The target is small ribosomal subunit protein bS16 from Planctomycetota.

Target sequence: MVRIRLQRQGRRNAPFYRLNAIDQRTRRDGRVIEALGWFNPLEKDAEKQLSLNGERIQYWLSVGAQPTETVRDMLGRAELLPAKMKEQWEADRKHARDVVEQKKAAAEAEAAAAAAGEGEKAQG

Starting nanobody, numbered sequentially along the chain: QVQLVESGGALVQPGGSLRLSCAASGFTDTIYVERWYRQAPGKEREWVAGMDSIFGDTSYEDSVKGRFTISRDDARNTVYLQMNSLKPEDTAVYYCNVGFLDSYWGQGTQVTVSS

The predicted pose of the binder on its target:
Amino acid sequence: MVRIRLQRQGRRNAPFYRLNAIDQRTRRDGRVIEALGWFNPLEKDAEKQLSLNGERIQYWLSVGAQPTETVRDMLGRAELLPAKMKEQWEADRKHARDVVEQKKAAAEAEAAAAAAGEGEKAQG
Amino acid sequence: QVQLVESGGALVQPGGSLRLSCAASGFTDTIYVERWYRQAPGKEREWVAGMDSIFGDTSYEDSVKGRFTISRDDARNTVYLQMNSLKPEDTAVYYCNVGFLDSYWGQGTQVTVSS
Repeated sequence: MVRIRLQRQGRRNAPFYRLNAIDQRTRRDGRVIEALGWFNPLEKDAEKQLSLNGERIQYWLSVGAQPTETVRDMLGRAELLPAKMKEQWEADRKHARDVVEQKKAAAEAEAAAAAAGEGEKAQG
Repeated sequence: QVQLVESGGALVQPGGSLRLSCAASGFTDTIYVERWYRQAPGKEREWVAGMDSIFGDTSYEDSVKGRFTISRDDARNTVYLQMNSLKPEDTAVYYCNVGFLDSYWGQGTQVTVSS
């Protein structure tokens, strides 16, 4: 099984992430098949923060490589997901937003009910 | 929708301290990087500090190392910049920036360090 994942490289307070296609059938951590890019989130020079090999990423996705959830999100924002995966990614984002809104509404209703219950006890 | 609001900028004397806040609202996507920039009059905007939200690692421009600290309060969805031992050369409009490829910017908060 081929996965596309970020592998953290670097030291504390100097993170560097490599984006790799990895063969996970051969060992627990997987063997790197191909380097697909890198991400240096704390780099001050914007041109040195991110490098993605879009053609190779799209190839691996086309042959069934599975990105991790974080990688899928990053590739979706970079507009590198194939159409079917992009649609699912966008649907999952919408569902997650709806769940957050439902939880917020439920929490507000619970707080309102608690306030009403406190008022009744004060009268009794 | 997505908004970033900086606050905490003020006029302070050299050697003083300030804490800047950047309150984020409307975000439904994961924020991977939080950053502070500053822009002094007549100069280019420059990076000051950054935080990797994946592991909480931080990095600083050399001129502010040891004096400034970036941090995050997840409960308030707020990023802070604690600024100590302020110098006149720290005078600038300070901007927060968050995101990955889709960068979001605040409107800035003025910090002035002057006798």

All structures and outcomes are predictions of interface quality, with no experiment behind them.

## Trial 1

D29E, Y32R, T58E and F100G are made together on the starting design, the initial template. The binder's Asp29 forms a salt bridge with target Arg93, and Tyr32 contacts Thr70, Asp73 and Met74. Thr58 makes a backbone hydrogen bond to Asn13, and Phe100 lies against target Phe39, Leu50, Met74 and Arg77.

The modelled interface deteriorates sharply, and the template stands. The variant cannot be placed reliably on the target. Removing two aromatic rings from a largely nonpolar patch is a plausible cause, but no mutation is isolated.

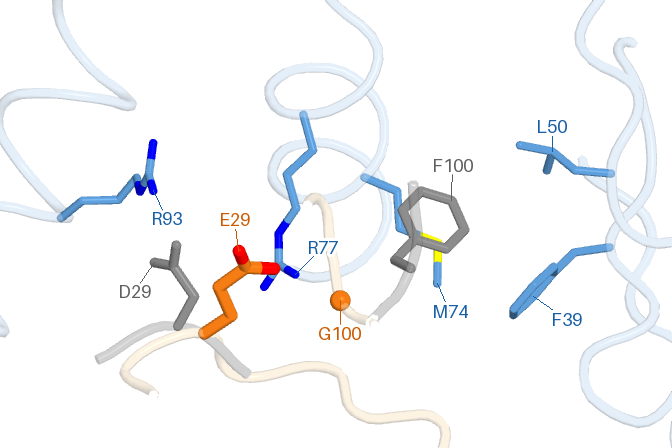
F100G and D29E, overlaid on the template's pose near target Phe39, Leu50, Met74, Arg77 and Arg93, with old side chains gray, new ones orange and target residues blue. In every panel, a dashed line is a polar contact in that particular model; only those that persist from model to model count as bonds in the text.

## Trial 2

T58N alters the CDR2 threonine whose backbone hydrogen bonds to target Asn13.

The score is about level, so the mutation is not kept. Asn58 only grazes Asn13 and Leu42, while the binder's Asp57 loses its hydrogen bond to the Asn13 backbone. These bonds may contribute little individually.

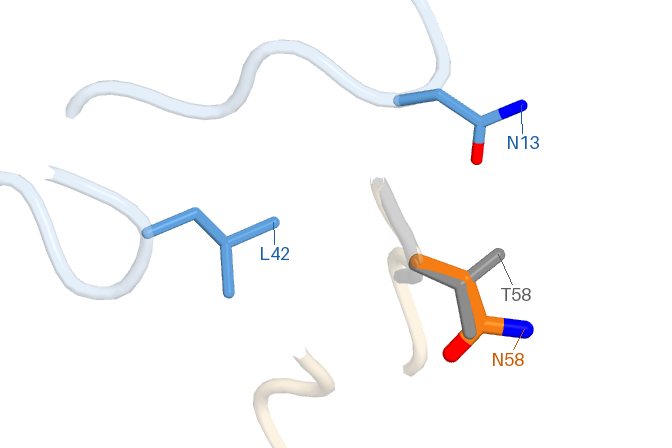
T58N beside target Asn13 and Leu42, with the old binder overlaid on the new pose.

## Trial 3

F100L replaces the CDR3 ring that rests on target Phe39, Leu50, Met74 and Arg77.

The modelled interface is essentially as good as before, and the template is unchanged. Leu100 reaches only Phe39 and Met74. In CDR1, Tyr32 releases target Asp73, Thr30 bonds to it instead, and Asp29 pairs with Arg77. This rearrangement may offset the smaller side chain.

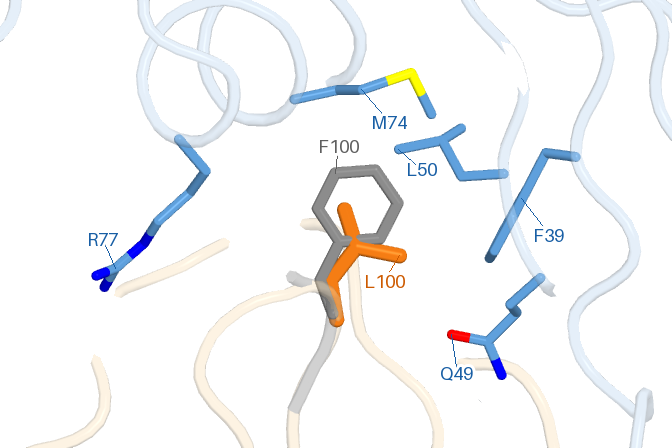
F100L among target Phe39, Gln49, Leu50, Met74 and Arg77.

## Trial 4

This trial combines G50Q, D52E, F55L and L101A. The binder's Gly50 just reaches target Leu42, and Asp52 sits among Pro15, Tyr17, Pro41 and Leu42, hydrogen bonding to the tyrosine. Phe55 contacts Arg8 and Tyr17, and Leu101 contacts target Leu50, Arg77 and Ala78.

The variant is far inferior by the score and is discarded. No dependable binding arrangement emerges. Larger side chains at 50 and 52 could crowd the interface, and smaller ones at 55 and 101 give up surface, but these effects cannot be separated.

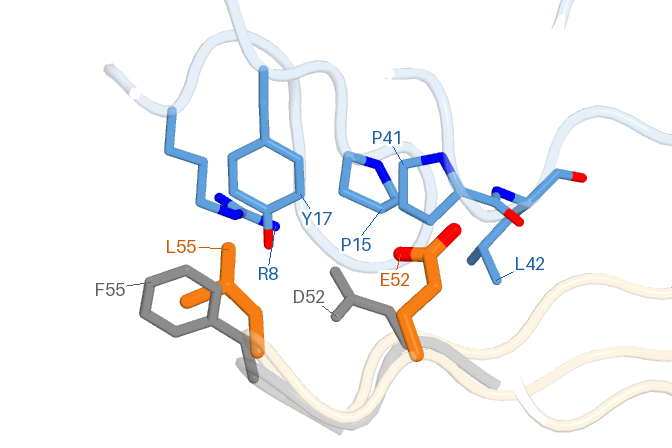
D52E and F55L, overlaid on the template's pose near target Arg8, Pro15, Tyr17, Pro41 and Leu42.

## Trial 5

T28S removes a methyl group from a CDR1 residue touching target Arg97.

The modelled interaction gets stronger, and T28S enters the template. Ser28 contacts target Ala96, Arg97 and Val100, and neighboring Asp29 gains a salt bridge with Arg77. The smaller side chain probably lets the loop settle closer to this target helix.

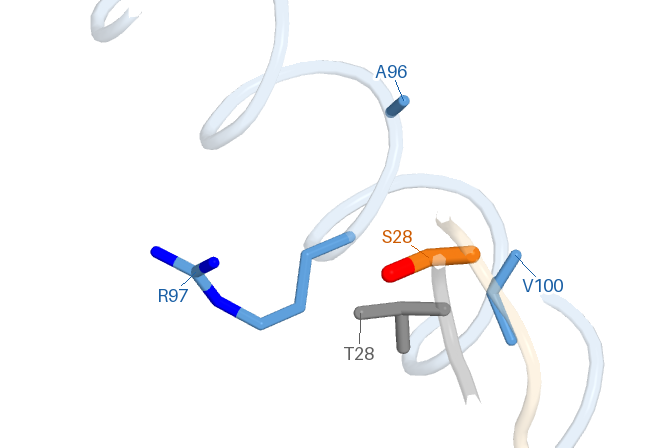
T28S next to target Ala96, Arg97 and Val100.

## Trial 6

F55H exchanges the CDR2 ring lying against target Arg8 and Tyr17.

The modelled interface improves, and the mutation is carried forward alongside T28S. His55 keeps both contacts and adds a hydrogen bond to Tyr17. Histidine likely suits this site because it retains a flat ring while offering a polar partner to the tyrosine.

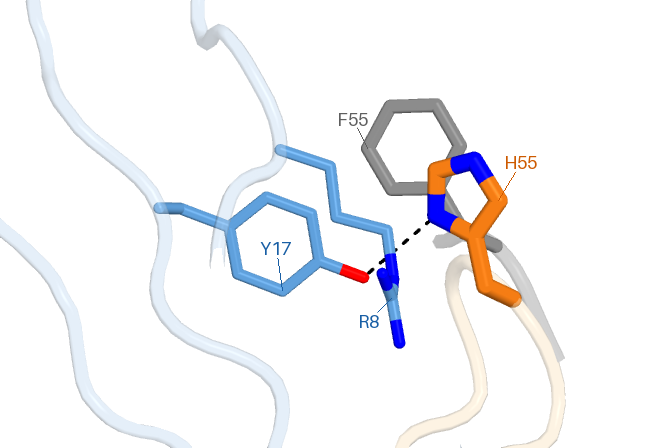
F55H with target Arg8 and Tyr17.

## Trial 7

S59D puts a negative charge on a binder residue that touches target Leu42.

The score shows no real change, and the template keeps serine. Asp59 touches the same leucine and finds no charged partner, suggesting a tolerant position at the edge of the interface.

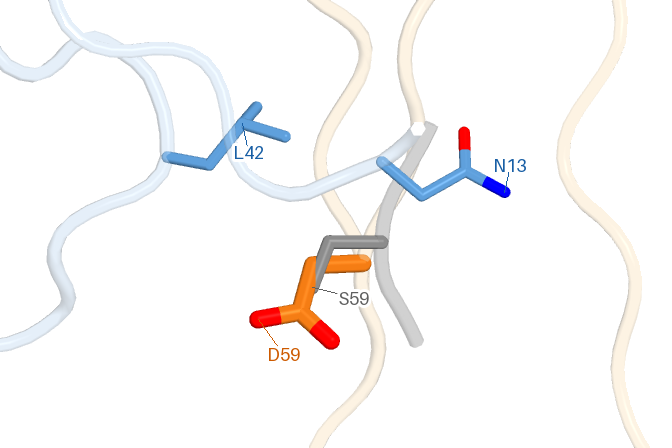
S59D near target Asn13 and Leu42.

## Trial 8

S28E, T58V, S59V and F100L are applied together. The binder's Ser28 meets target Ala96, Arg97 and Val100, Thr58 bonds to Asn13, and Ser59 touches Leu42. Phe100 covers the patch around Phe39 and Met74.

The modelled interaction gets much weaker, and none is retained. Glu28 forms salt bridges with Arg93 and Arg97 but leaves Ala96 and Val100. Both new valines preserve the earlier contacts, whereas Leu100 loses target Leu50 and Arg77. Lost close packing may outweigh the exposed salt bridges, though the contacts do not fully explain so large a drop.

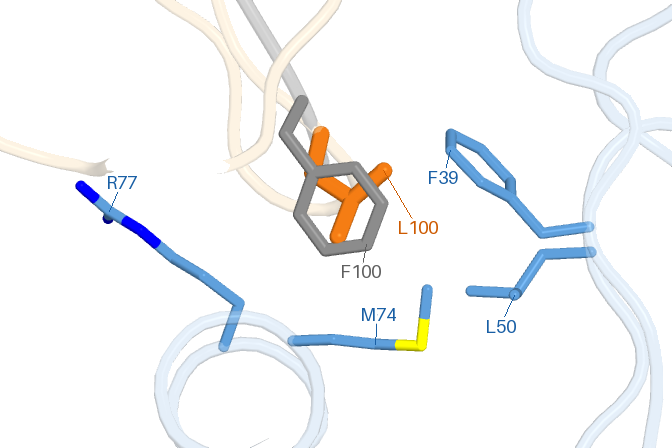
F100L against target Phe39, Leu50, Met74 and Arg77.

## Trial 9

The mutations are S28T, D52L, H55I and F100I. The binder's Ser28 lies along the target helix bearing Arg97, Asp52 and His55 both hydrogen bond to Tyr17, and Phe100 spans target Phe39, Leu50, Met74 and Arg77.

By the score this variant is inferior, so the template remains. The hydrogen bonds to Tyr17 disappear, Ile55 only brushes Arg8 and Tyr17, and Ile100 retains just Phe39. Aliphatic side chains seem to replace these polar groups and rings poorly, and S28T also undoes an earlier gain.

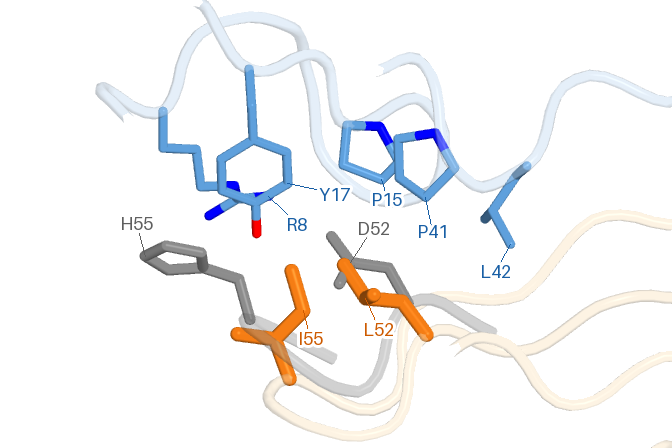
D52L and H55I near target Arg8, Pro15, Tyr17, Pro41 and Leu42.

## Trial 10

T30S, Y32R, S59E and F100L come next. The binder's Thr30 makes a backbone hydrogen bond to target Arg77, and Tyr32 contacts Thr70, Met74 and Arg77 while bonding to Asp73. Ser59 touches Leu42, and Phe100 occupies the Phe39 patch.

The modelled interface deteriorates, and the set is dropped. Ser30 bonds to Asp73 and Glu59 stays on Leu42, but Arg32 holds no lasting contact and Leu100 covers less of the target. The binder's Ile31 moves onto Phe39, Thr70 and Met74, apparently without making up for these losses or for Asp52 leaving Tyr17.

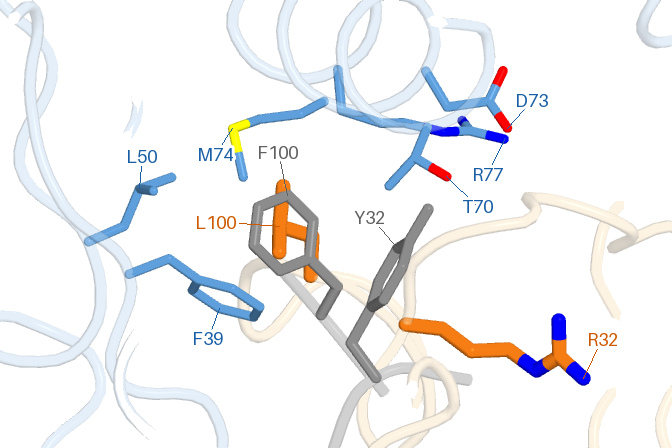
F100L and Y32R with target Phe39, Leu50, Thr70, Asp73, Met74 and Arg77.

## Trial 11

T30Y enlarges the CDR1 residue whose backbone bonds to target Arg77.

A weaker modelled interaction results, and threonine stays. Tyr30 keeps the backbone bond, but its ring finds no new partner. The binder's Ser28 loses target Ala96 and Leu101 loses Arg77, suggesting that the added bulk disturbs nearby packing.

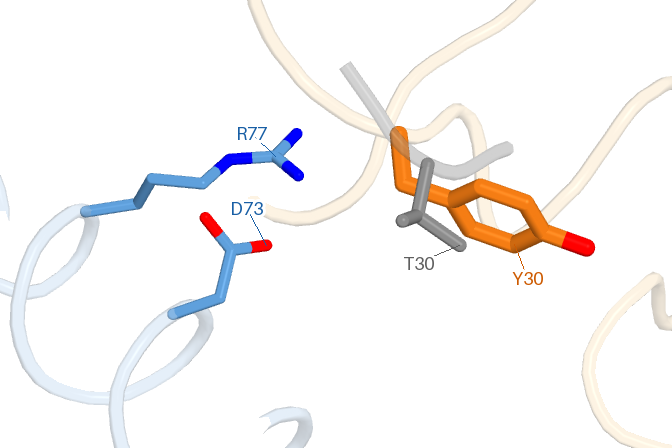
T30Y near target Asp73 and Arg77.

## Trial 12

S28P replaces the binder serine that contacts target Ala96, Arg97 and Val100.

The variant is inferior by the score and is not adopted. Pro28 touches Arg93 and Arg97 instead, while the binder's Asp29 comes near the like-charged Asp73 and Tyr32 loses its bond to that residue. Proline's constrained backbone may force a less favorable loop shape.

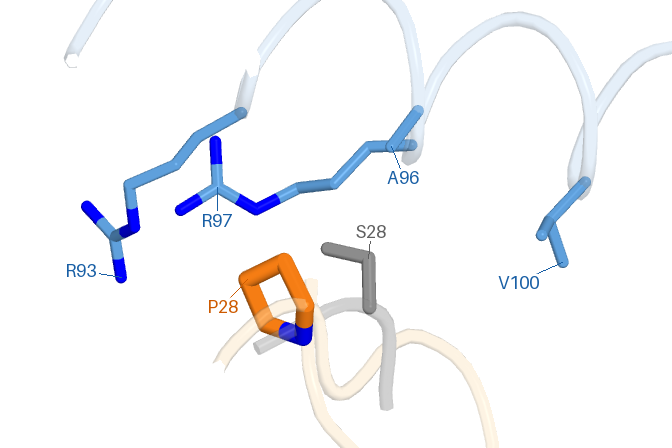
S28P beside target Arg93, Ala96, Arg97 and Val100.

## Trial 13

F100L is tested alone on the template carrying T28S and F55H, where Phe100 still contacts target Phe39, Leu50, Met74 and Arg77.

The modelled interface deteriorates, and phenylalanine is kept. Leu100 holds the nonpolar partners but loses Arg77. The same mutation is neutral in trial 3, so its cost appears to depend on context, perhaps because the new CDR1 hydrogen bonds seen there do not form here.

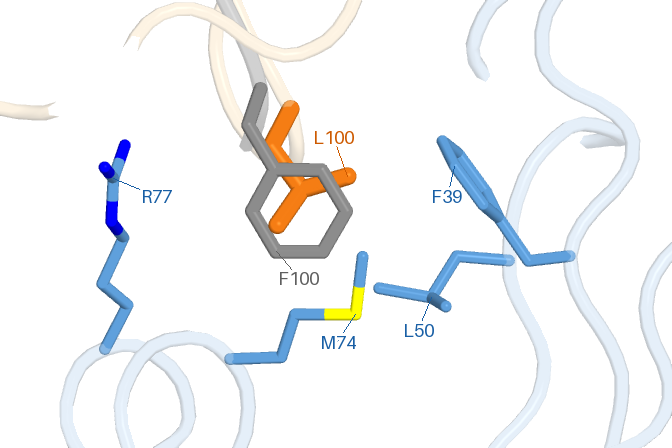
F100L with target Phe39, Leu50, Met74 and Arg77.

## Trial 14

D57E lengthens a CDR2 side chain that forms a salt bridge with target Arg8, bonds to the Asn13 backbone and rests against Asn13 and Pro15.

The modelled interaction gets weaker, leaving the template as it is. Glu57 preserves the salt bridge, the hydrogen bond and the Pro15 contact, but no longer fits closely against Asn13. With charge unchanged, the extra length and flexibility are the likely cost.

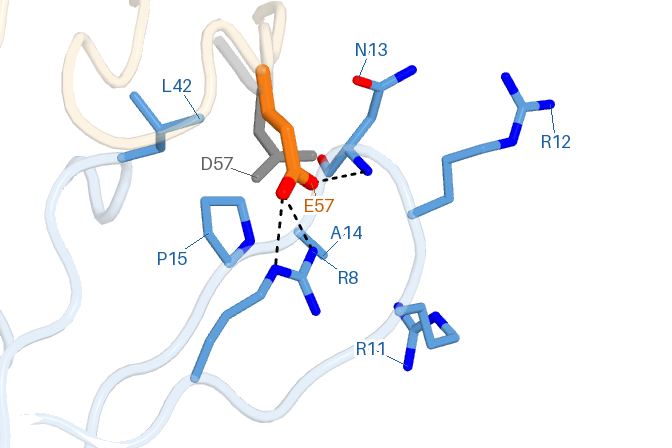
D57E near target Arg8, Arg12, Asn13 and Pro15.

## Trial 15

E34D, I54L, S59D and D102N are introduced together. The binder's Ile54 touches target Tyr17 and Ser59 touches Leu42, while Glu34 and Asp102 have no persistent target contact.

This variant is superior by the score, and all four mutations join the template. Leu54 reaches Phe39 as well as Tyr17, Asp59 only skims Leu42, and Asp34 and Asn102 remain without partners. CDR1 also shifts: Ile31 gains target Phe39, Ser28 makes a backbone bond to Arg93 as Asp29 loses its salt bridge there, and Thr30 trades Arg77 for Asp73. Fuller coverage of Phe39 is a plausible explanation, but no single mutation can be credited.

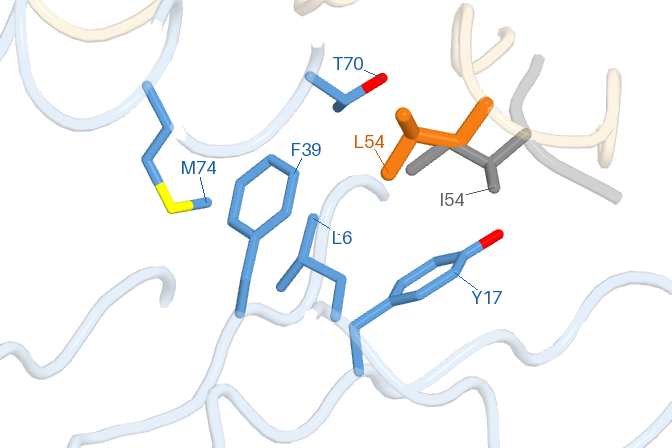
I54L among target Leu6, Tyr17, Phe39, Thr70 and Met74.

## Trial 16

I31Q makes a polar substitution at the CDR1 residue now lying against target Phe39, Thr70, Asp73 and Met74.

The modelled interface deteriorates, and isoleucine is retained. Gln31 makes no stable contact, and the binder's Ser28 and Thr30 lose their bonds to Arg93 and Asp73 as the loop regains some earlier pairings. Ile31 probably anchors CDR1 on a nonpolar surface that glutamine matches poorly.

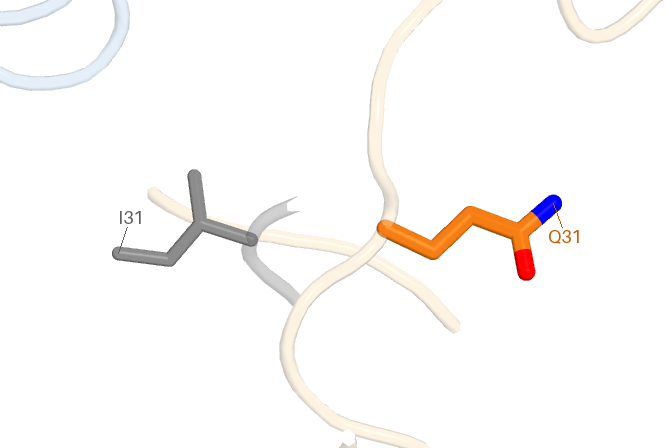
I31Q, with the old binder overlaid on the new pose and no target residue close enough to be drawn.

## Final design and target preferences

The best design is the variant from trial 15, carrying T28S, E34D, I54L, F55H, S59D and D102N. It is far superior to the start by the score, and its interface is predicted with confidence.

Final sequence: QVQLVESGGALVQPGGSLRLSCAASGFSDTIYVDRWYRQAPGKEREWVAGMDSLHGDTDYEDSVKGRFTISRDDARNTVYLQMNSLKPEDTAVYYCNVGFLNSYWGQGTQVTVSS

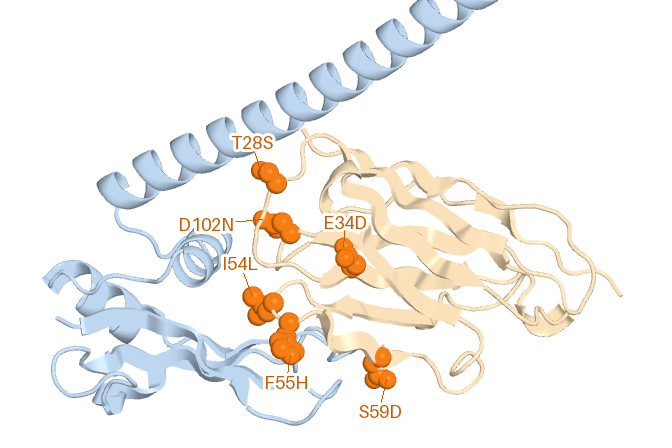
The whole final complex, with the target pale blue, the binder pale orange and side chains that differ from the start as orange spheres.

The predictions favor close nonpolar coverage of the target surface around Phe39, Leu50 and Met74. The binder supplies it with an aromatic ring at 100 and aliphatic side chains at 31, 54 and 101. Single mutations support Phe100 and Ile31, while the case for Leu54 and Leu101 rests on contacts and combined changes.

Around this core, the modelled interface prefers compact polar residues. The binder's Ser28 fits against target Arg93, Ala96 and Arg97, Asp29 pairs with Arg77, and Thr30 bonds to Asp73. In CDR2, the short acid Asp57 serves Arg8 and Asn13. Histidine is favored over phenylalanine at 55, although its main contact in the final model is Arg8 rather than Tyr17. Positions 58 and 59 tolerate the single polar substitutions tried.

The predictions argue against proline at binder position 28, a bulky ring at 30, glutamine at 31, a longer acid at 57 and a smaller side chain at 100. They also give no support to adding salt bridges at the expense of close packing.